Reading a designed binder against an Immunity protein 63 domain

The target, an Immunity protein 63 domain-containing protein from Cytophagales (possibly one domain of it): MTLSAIKEQIETLGGLINVPHHLYPTYGYSADGALPHIELDGSGTFHFVVVERGQELERRATTALDDLLYWIFDTITFSMACRFELDNRNHSQDFRRILFSQQEEFLGRININWQETKRTEHNLILTKHPFTDEVFNS
The starting binder, a 64-residue miniprotein: MSKKEKLKKLLEKYMESIGIPPVGIQAKAFRKALNEAIKKDPNVEQPKSKNGLYDILKKVKEEN

This is the structural model for those sequences.
């Protein structure tokens, strides 16, 4: 597996949901600005890395390509869902209703197993922090 | 650790606990979207939700 092959696969999958160009990771180097980048070391381990202002904020390592791709698309689809929620905001409900639902929908277009994983993660969050719908009376 | 850094860490921990990534480009995108929503309509805040994301975010803004 090479970085070039990973890039091609990510772009193919991203095409399924029309990922904006600026949300794709960089490969083998950091563009800073909290944009993730991917490293592949000599042992075949993939690294998902986040750098901001020259400071490494996060690094996840895996030997499973599916883990890496999930982390990448989890990141991308969350950003896309934020824009969607802002554009479709419902003032009478918890913003997470639209945000979580849309992220799951984006993932489902790419990989049904990733959708199921994210839905489970969201349901666990909601167990401790249930939706709180607010109605403002004018 | 400064008051600002303590509040930032509190916000990040709360965001993660409710499914909002606390760092990276997603965190930036979320905070930008939330700030735009608040500017357009201050009532988008969660006034009935004690110790919620909006309350923490508001405290962070007041410290800046």
């Amino acid at each position: 597996m090479t970085l070039s092959a990973i890039k091609e696969q990510i772009e193919t999958l991203g095409g399924l949901i029309n990922v904006p160009h600026h949300l794709y990771p960089t490969y083998g180097y950091s563009a800073d600005g909290a944009l993730p980048h991917i490293e592949l070391d000599g042992s075949g381990t993939f690294h998902f890395v986040v750098v901001e202002r020259g400071q490494e904020l996060e690094r996840r390592a895996t030997t499973a390509l599916d883990d890496l791709l999930y982390w990448i698309f989890d990141t991308i689809t969350f950003s896309m869902a934020c824009r969607f929620e802002l554009d479709n905001r419902n003032h009478s409900q918890d913003f997470r209703r639209i945000l979580f639902s849309q992220q799951e929908e984006f993932l489902g277009r790419i990989n049904i197993n990733w959708q199921e994983t994210k839905r489970t993660e969201h349901n666990l969050i909601l167990t401790k922090h249930p939706f709180t719908d607010e109605v403002f009376n004018s | 650790m400064s008051k600002k850094e303590k509040l930032k860490k509190l916000l990040e921990k709360y965001m993660e606990s409710i499914g909002i990534p606390p760092v990276g480009i997603q965190a930036k995108a979320f905070r930008k979207a939330l700030n735009e929503a608040i500017k357009k309509d201050p009532n988008v805040e969660q006034p009935k939700s004690k110790n919620g994301l909006y309350d923490i975010l508001k405290k962070v803004k007041e410290e800046n």

The site on the target mixes greasy and charged ground. Phe78, Cys82, Leu86 and Phe95 lie on helices and offer nonpolar surface. Around them sit acids (Glu52, Asp74, Glu85, Asp87, Glu134) and bases (Arg83, Arg89, Arg96), with loops carrying Ala34, Pro36, His129 and Thr132 at the edges.

The binder has three helices joined by loops. At the start, its helix 2 does most of the work: Ile25 rests on the target's Thr75, Gln26 on Phe78, Ala29 on Ser79, and Phe30 on Phe78, Cys82 and Phe95. Lys28 packs against Ala34 and forms a salt bridge with Glu52. Ile20, in a loop, and Leu53, on helix 3, both reach Phe95.

Nothing here was measured in a lab: the structures are computed, and so is each verdict, which rests on how a structure prediction model scores the interface. Each round changes the baseline, meaning the best design so far, and a variant replaces it only by scoring better.

1. What happens if the binder takes P21L in the loop before helix 2 and I25R at that helix's start? The pair underperforms the baseline in silico, so neither substitution is kept. Ile25 had been packing on the target's Thr75, while Pro21 had no steady partner. The model no longer settles on a trustworthy bound arrangement, so new contacts can't be read. A likely reason is that arginine puts a large charge where a nonpolar side chain had been resting.

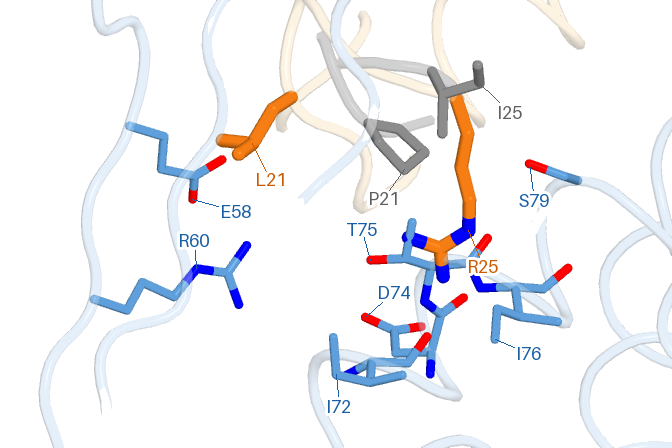
I25R and P21L on the binder, laid onto the earlier design's pose, with the old side chains gray, the new ones orange and target residues including Asp74, Thr75 and Ser79 blue. Only one of the repeated predictions is pictured each time, with dashes for its possible hydrogen bonds; only those that persist from model to model count as bonds in the text.

2. Suppose I25R is paired instead with Q26L, its neighbor on helix 2? This variant also scores below the baseline, which stays unchanged. Ile25 loses its place on Thr75 and Gln26 its place on Phe78, with no dependable pose to show what replaces them. The charge at position 25 is a shared suspect across both rounds, though Q26L can't be judged separately.

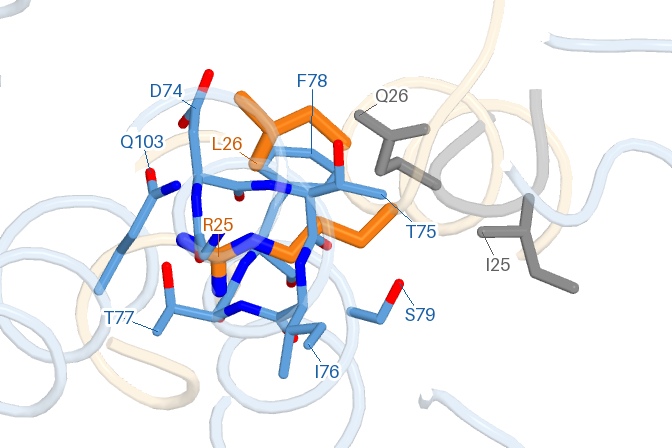
I25R and Q26L, laid onto the earlier design's pose, near the target's Asp74, Thr75 and Phe78.

3. Can the binder accept P21I and G24E in the loop, together with E36K on helix 2? By the model, it is less likely to bind than the baseline, and all three substitutions are dropped. Neither loop residue had a steady contact, and Glu36 only brushed the target's Arg83. The variant's pose is too uncertain to interpret, but lysine would set one positive charge near another, which may contribute.

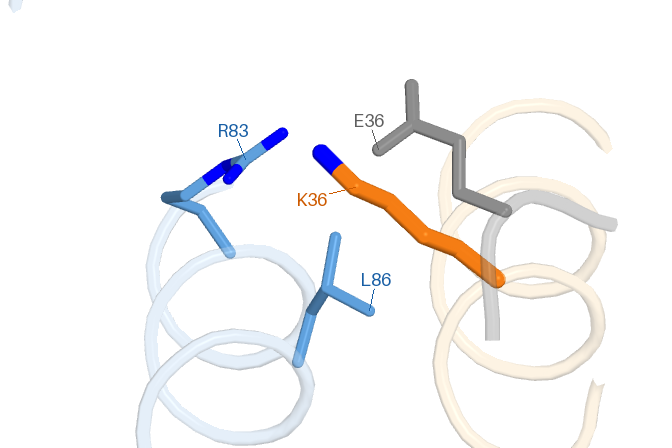
E36K, laid onto the earlier design's pose, near the target's Arg83 and Leu86.

4. How does the baseline respond to G24S in the loop plus K28F and A33L on helix 2? Predicted affinity falls, and the baseline stands. Lys28 had packed on Ala34 and paired with the target's Glu52; Ala33 had only light contact with Cys82 and Leu86. The model gives no reliable placement for the replacements. Phenylalanine has no charge with which to answer Glu52, a plausible part of the loss, but the three changes remain entangled.

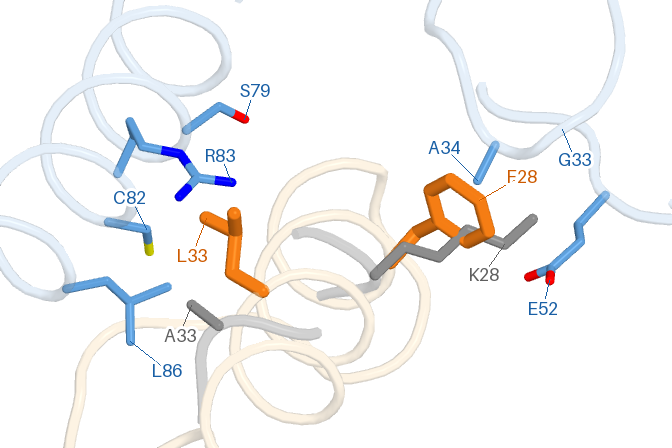
K28F and A33L near the target's Ala34, Glu52, Cys82 and Leu86.

5. What do two nonpolar swaps do, I18L on helix 1 and A33M on helix 2? The double variant outperforms the baseline in silico and becomes the new baseline, carrying both substitutions forward. Leu18 now packs on the target's Phe95 and Arg96, where Ile18 made only glancing contact. Met33 packs on Cys82 and Phe95, perhaps because it is longer than alanine. The pose shifts as well: Ser17 gains a backbone hydrogen bond to Arg96 and packs on His129, while Ile20 leaves Phe95 and Phe30 leaves Cys82. Credit belongs to the pair, not to either member.

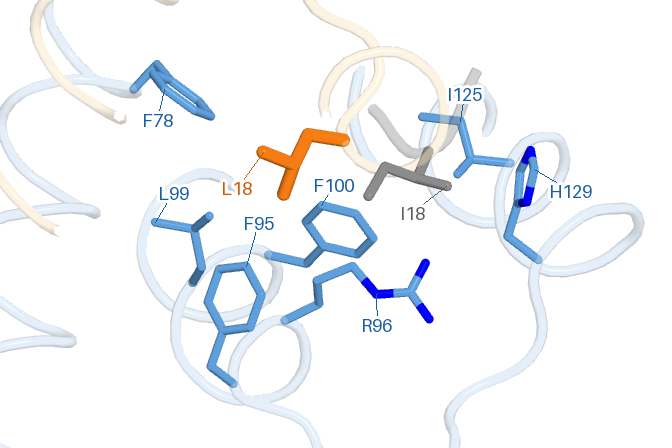
I18L near the target's Phe95, Arg96, Ile125 and His129.

6. Would E16K on helix 1 and D41G in the loop after helix 2 help this new baseline? The variant is inferior by the score, so Glu16 and Asp41 stay. Glu16 had touched the target's Ile125 and His129 lightly, and Lys16 has no steady contact. Position 41 faces nothing on the target before or after. The pose moves, and Ser17's backbone hydrogen bond passes from Arg96 to His129. These modest differences don't clearly explain the result.

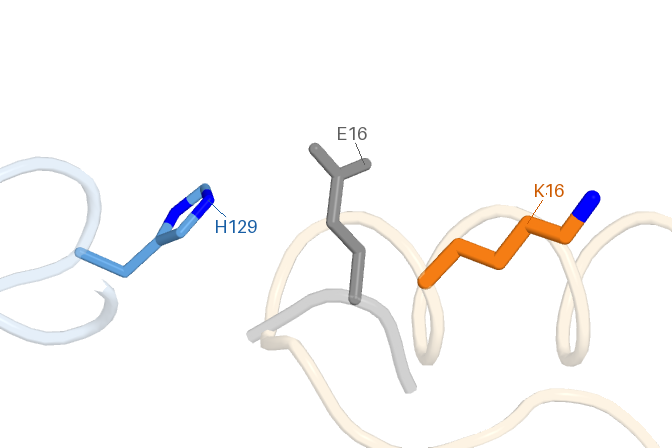
E16K near the target's His129.

7. Can helix 2 do without two of its greasy side chains, through I25K and F30Q? Predicted affinity falls sharply, and both substitutions are rejected. In the baseline, Ile25 packs on the target's Ala34, Pro36 and Thr75, and Phe30 on Phe78 and Phe95. The model finds no dependable arrangement for the variant. Swapping nonpolar groups for a charged one and a polar one probably suits these surfaces poorly, though the round can't divide the blame.

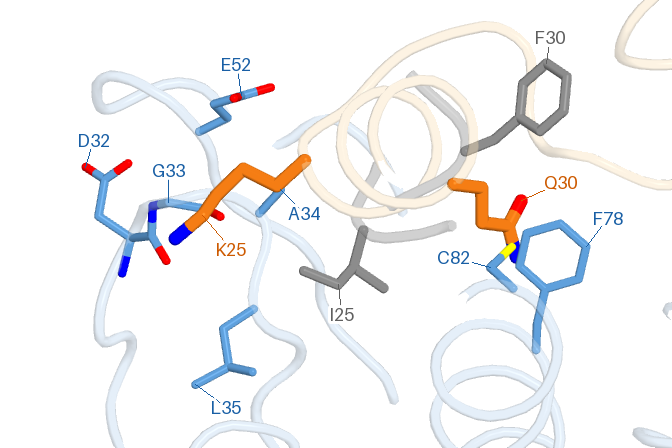
I25K and F30Q, laid onto the earlier design's pose, near the target's Ala34, Glu52, Phe78 and Cys82.

8. What follows from E16D and L18F on helix 1 combined with Q26V on helix 2? The trio scores far below the baseline, which is kept. Leu18 had packed on the target's Phe95 and Arg96, and Gln26 on Thr75 and Phe78; Glu16 had made only light contact. No convincing pose emerges for the variant. The bulkier ring at position 18 may not fit, but the other two changes could matter just as much.

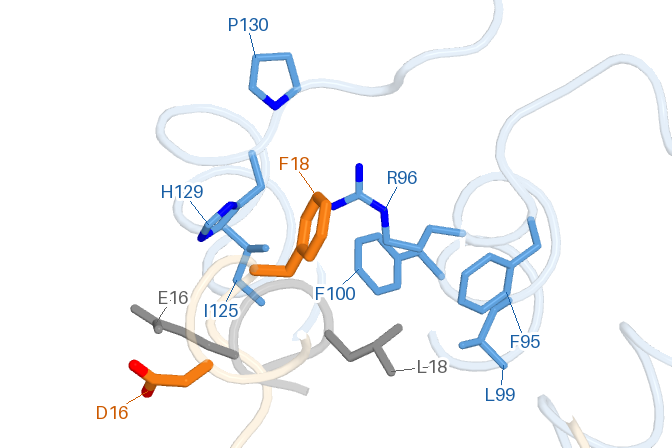
L18F and E16D, laid onto the earlier design's pose, near the target's Phe95, Arg96, Ile125 and His129.

9. And if the start of helix 2 takes I25P and Q26M side by side? The pair is far superior by the score, and both substitutions enter the baseline. Pro25 still packs on the target's Pro36 and Thr75, exchanging Ala34 for Val50. Met26 keeps Thr75 and Phe78 and adds Asp74. Elsewhere, Ala29 reaches Phe78 and Lys40 forms a salt bridge with Asp87. Both new side chains are nonpolar, which may suit this patch, but their separate shares are unknown.

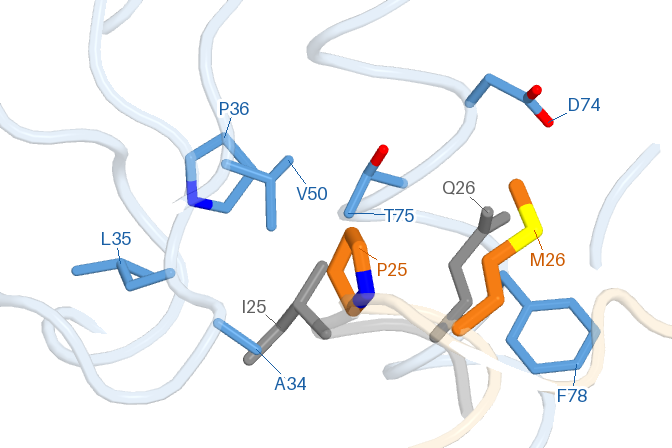
I25P and Q26M near the target's Pro36, Val50, Asp74, Thr75 and Phe78.

10. Does it matter if Y14F on helix 1 is joined by two loop substitutions, E45A and G52T? By the model, the variant is less likely to bind than the baseline, so all three are set aside. Phe14 packs on the target's Phe95 just as Tyr14 did, and positions 45 and 52 have no steady contact in either version. Phe30 gains Phe78 while Ala29 loses it. The contacts leave this result unexplained.

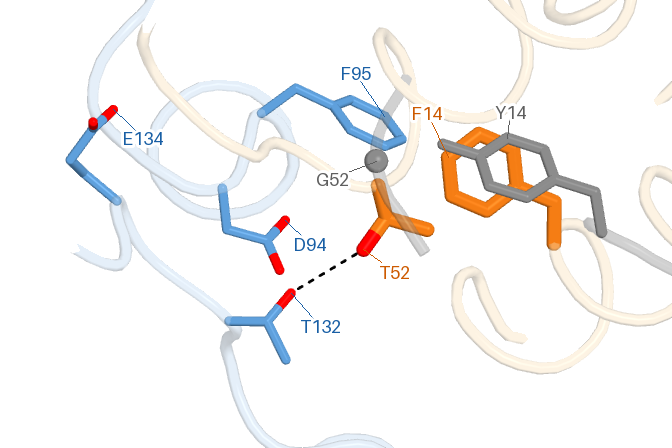
Y14F and G52T near the target's Phe95, Thr132 and Glu134.

11. What if helix 2 gains two charges, P25E and A37K? The variant underperforms by a wide margin in silico, and the baseline keeps Pro25 and Ala37. Glu25 makes a backbone-to-backbone hydrogen bond with the target's Ala34 and still packs on Pro36, but loses Val50 and Thr75. Lys37 pairs with Glu85 and packs on Leu86 and Phe95, though it also sits close to the like-charged Arg89. The pose shifts: Phe30 gains Phe78 and Met33 gains Leu86, while Leu18 loses Phe95 and Lys40 its salt bridge with Asp87. A charge in the nonpolar spot at 25 is a reasonable suspect, not a proven one.

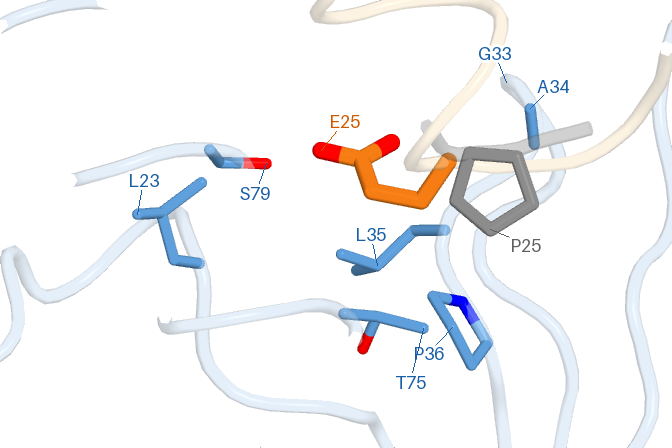
P25E near the target's Ala34, Pro36 and Thr75.

12. Could a larger aromatic serve on helix 2, with F30W made alongside E45N in the loop? The answer is a score below the baseline, and Phe30 and Glu45 remain. Phe30 packs on the target's Phe95; Trp30 packs on Phe78 instead. Position 45 has no steady contact either way. Tryptophan's extra size may be what costs Phe95, although E45N was not tested apart from it.

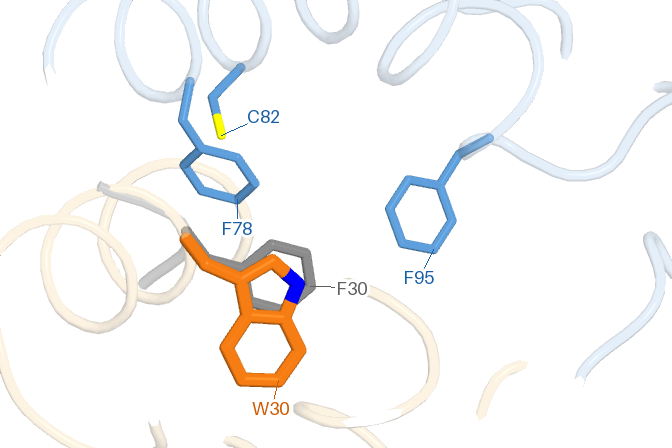
F30W near the target's Phe78, Cys82 and Phe95.

13. How do M33F on helix 2 and two trims on helix 3, L53A and L57V, balance out? They leave the score about level with the baseline, which is retained. Phe33 keeps the target's Cys82 and adds Glu85, Leu86 and Phe95. Ala53 only grazes Arg89 and Phe95, where Leu53 had packed firmly, and Val57 loses a faint touch on Arg89. The larger ring at 33 may make up for the smaller side chain at 53.

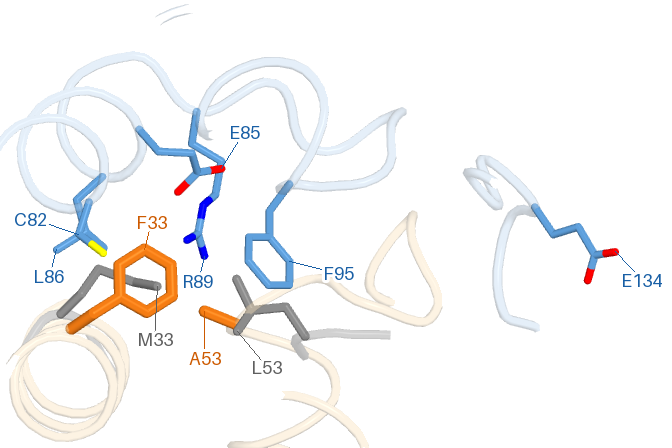
M33F and L53A near the target's Cys82, Leu86, Arg89 and Phe95.

14. Is there room for S17D on helix 1 with G24A in the loop? Predicted affinity drops steeply, and the baseline is unchanged. Ser17 had lightly touched the target's His129, and Gly24 had lightly touched Ala34 and Leu57. The variant has no pose worth reading. Such slight contacts don't account for so large a fall, and the two substitutions can't be told apart.

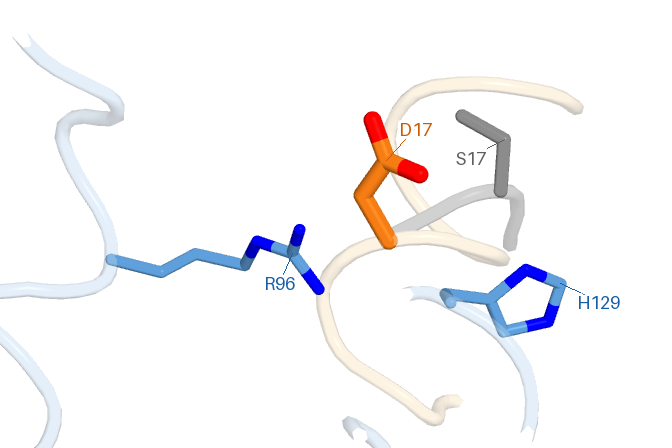
S17D near the target's Arg96 and His129.

15. What comes of L18V on helix 1, M26H on helix 2 and N51S in the loop before helix 3? Together they score above the baseline, and all three are carried forward. Val18 keeps the target's Phe95 and Arg96 and adds a backbone hydrogen bond to Arg96. His26 holds Thr75 and Phe78 while hydrogen bonding to Asp74. Ser51, where Asn51 had no steady contact, packs on Thr132 and hydrogen bonds to Glu134. Arg31 also pairs with Glu52, Lys50 packs on Thr132, and Tyr54 packs on Glu134. Polar groups meeting acidic ones may help, but the gain belongs to the set.

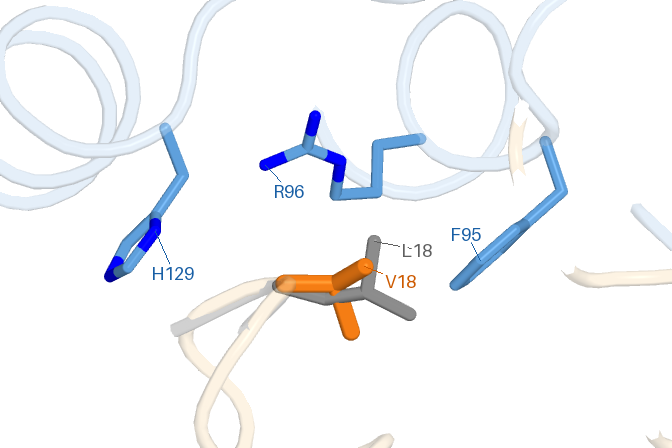
L18V near the target's Phe95, Arg96 and His129.

16. Does V18I on helix 1, made with A37K on helix 2, change the picture? Hardly: the score is about the same, and the baseline keeps Val18 and Ala37. Ile18 repeats Val18's contacts, including the backbone hydrogen bond to the target's Arg96. Lys37 gains a salt bridge with Glu85 and packs on Leu86, yet lies near Arg89. Met33 gains Phe95 and Tyr54 a hydrogen bond to Arg89, while Tyr14 loses Phe95 and Glu36 its salt bridge with Arg83. Lysine's attraction to Glu85 may be offset by repulsion from Arg89.

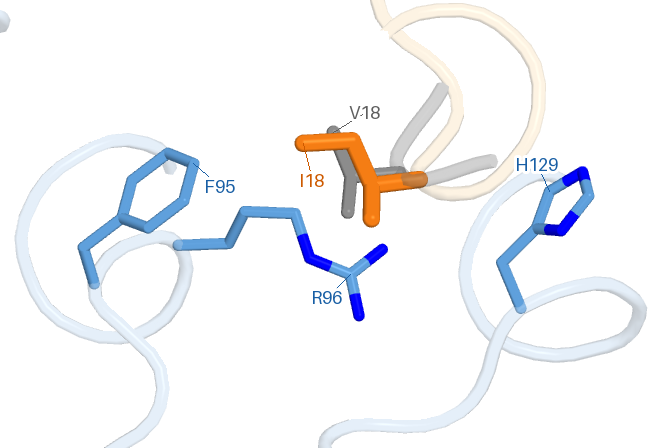
V18I near the target's Phe95, Arg96 and His129.

17. What if V18S on helix 1 meets F30A and R31D on helix 2? The variant is much less likely to bind, by the model, and none of it is adopted. Ser18 only skims the target's Phe95, Arg96, Phe100 and Ile125; Ala30 and Asp31 have no steady contact, so the packing on Phe95 and the salt bridge with Glu52 disappear. The pose shifts, with Lys28 now pairing with Glu52. Ser17's backbone hydrogen bond moves from His129 to Arg96, Glu16 loses its own to His129, and Ile20 leaves Phe95. Smaller side chains and a reversed charge probably leave less to hold the target.

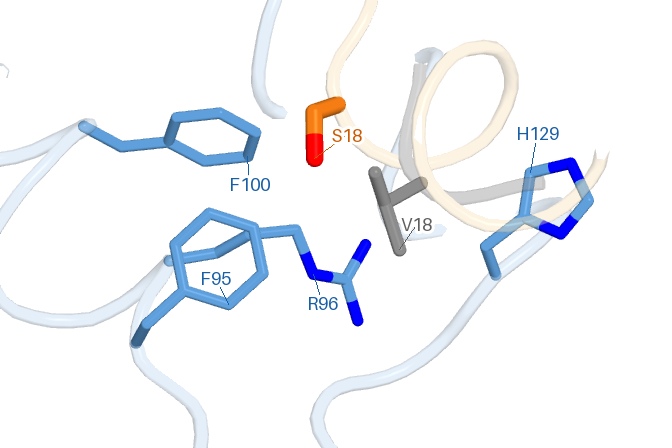
V18S near the target's Phe95, Arg96, Phe100 and His129.

18. How does A37K fare when its partner is M15F on helix 1? This combination is inferior by the score, and the baseline stays. Residue 15 has no steady contact before or after. Lys37 again pairs with the target's Glu85 near Arg89, and packs on Phe95. The pose shifts: Glu16 and Ser17 lose backbone hydrogen bonds to His129, and Val18 loses its own to Arg96, while Ser17 gains one there and Val18 packs on Phe78. Since A37K came out level beside V18I, M15F draws some suspicion, but the contacts don't settle it.

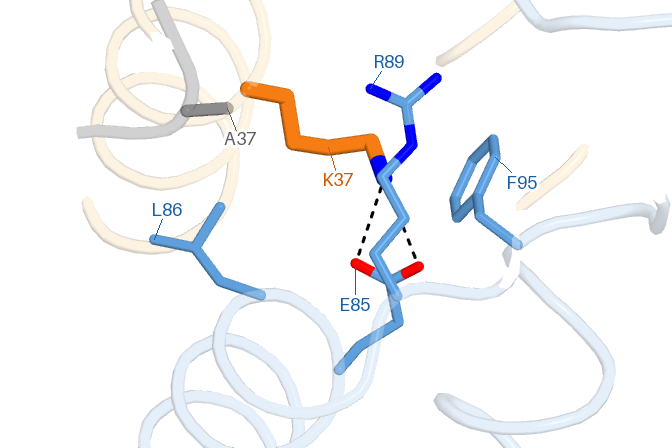
A37K near the target's Glu85, Leu86, Arg89 and Phe95.

19. Can V18I on helix 1 be combined with H26Q on helix 2? The pair underperforms the baseline in silico, and Val18 and His26 remain. Ile18 again matches Val18's contacts. Gln26 keeps the hydrogen bond to the target's Asp74 and the packing on Phe78, but gives up Thr75. In the loop, Lys50 loses Thr132 and its backbone hydrogen bond to Glu134, and Ser51 loses Thr132. The reduced packing points toward H26Q, without isolating it.

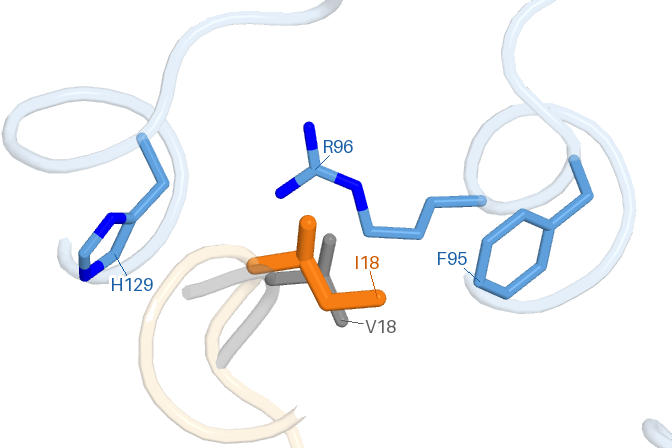
V18I near the target's Phe95, Arg96 and His129.

The best design overall is the one that came out of round 15. It differs from the start by I18V, I25P, Q26H, A33M and N51S, and it scores far above it: MSKKEKLKKLLEKYMESVGIPPVGPHAKAFRKMLNEAIKKDPNVEQPKSKSGLYDILKKVKEEN

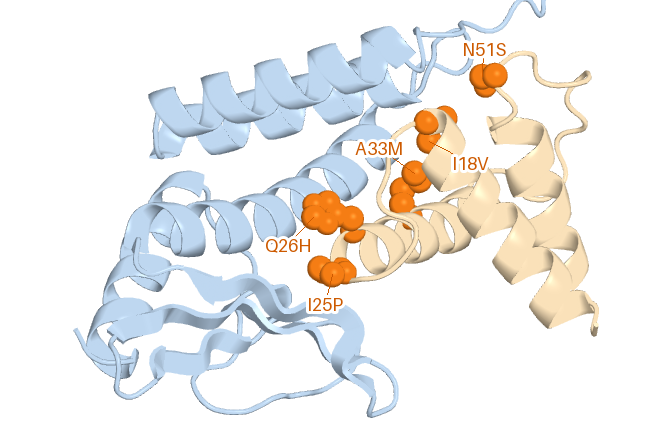
The whole final complex, with the target pale blue, the binder pale orange and the side chains that differ from the start shown as orange spheres.

What does this target want from a binder? The predictions favor a nonpolar core on helix 2 and helix 1, ringed by well-matched polar contacts. Position 25, facing Pro36, Val50 and Thr75, favors a compact nonpolar residue: proline came in with a large gain, while arginine, lysine and glutamate appeared only in losing variants. Position 30 favors phenylalanine against Phe95, since glutamine, tryptophan and alanine all arrived with losses. Position 18 favors a mid-sized aliphatic side chain; valine and leucine joined gains, isoleucine looks close to valine, and phenylalanine and serine fell within large losses. Position 33 favors methionine near Cys82 and Leu86, with phenylalanine a possible alternative.

Around that core, charge and polarity should match the neighbor. Position 26 does best with histidine, which joins Asp74 while packing on Thr75 and Phe78. Lys28 packs by Gly33 and Ala34, Arg31 answers Glu52, Glu36 answers Arg83 and Lys40 answers Asp87. In the loop, Ser49, Lys50 and Ser51 all engage Glu134, and Tyr54 hydrogen bonds to His91.

The predictions advise against charge at position 25, reversed charge at 31 or 36, and loss of the aromatic ring at 30. Lysine at 37 never brought a gain, despite its salt bridge. Changes at Pro21, Gly24 and Ser17 came only with losses, so leaving them alone is the safer choice. Most substitutions traveled in company, so these are leanings to test one at a time, and whether any of these designs binds remains unknown.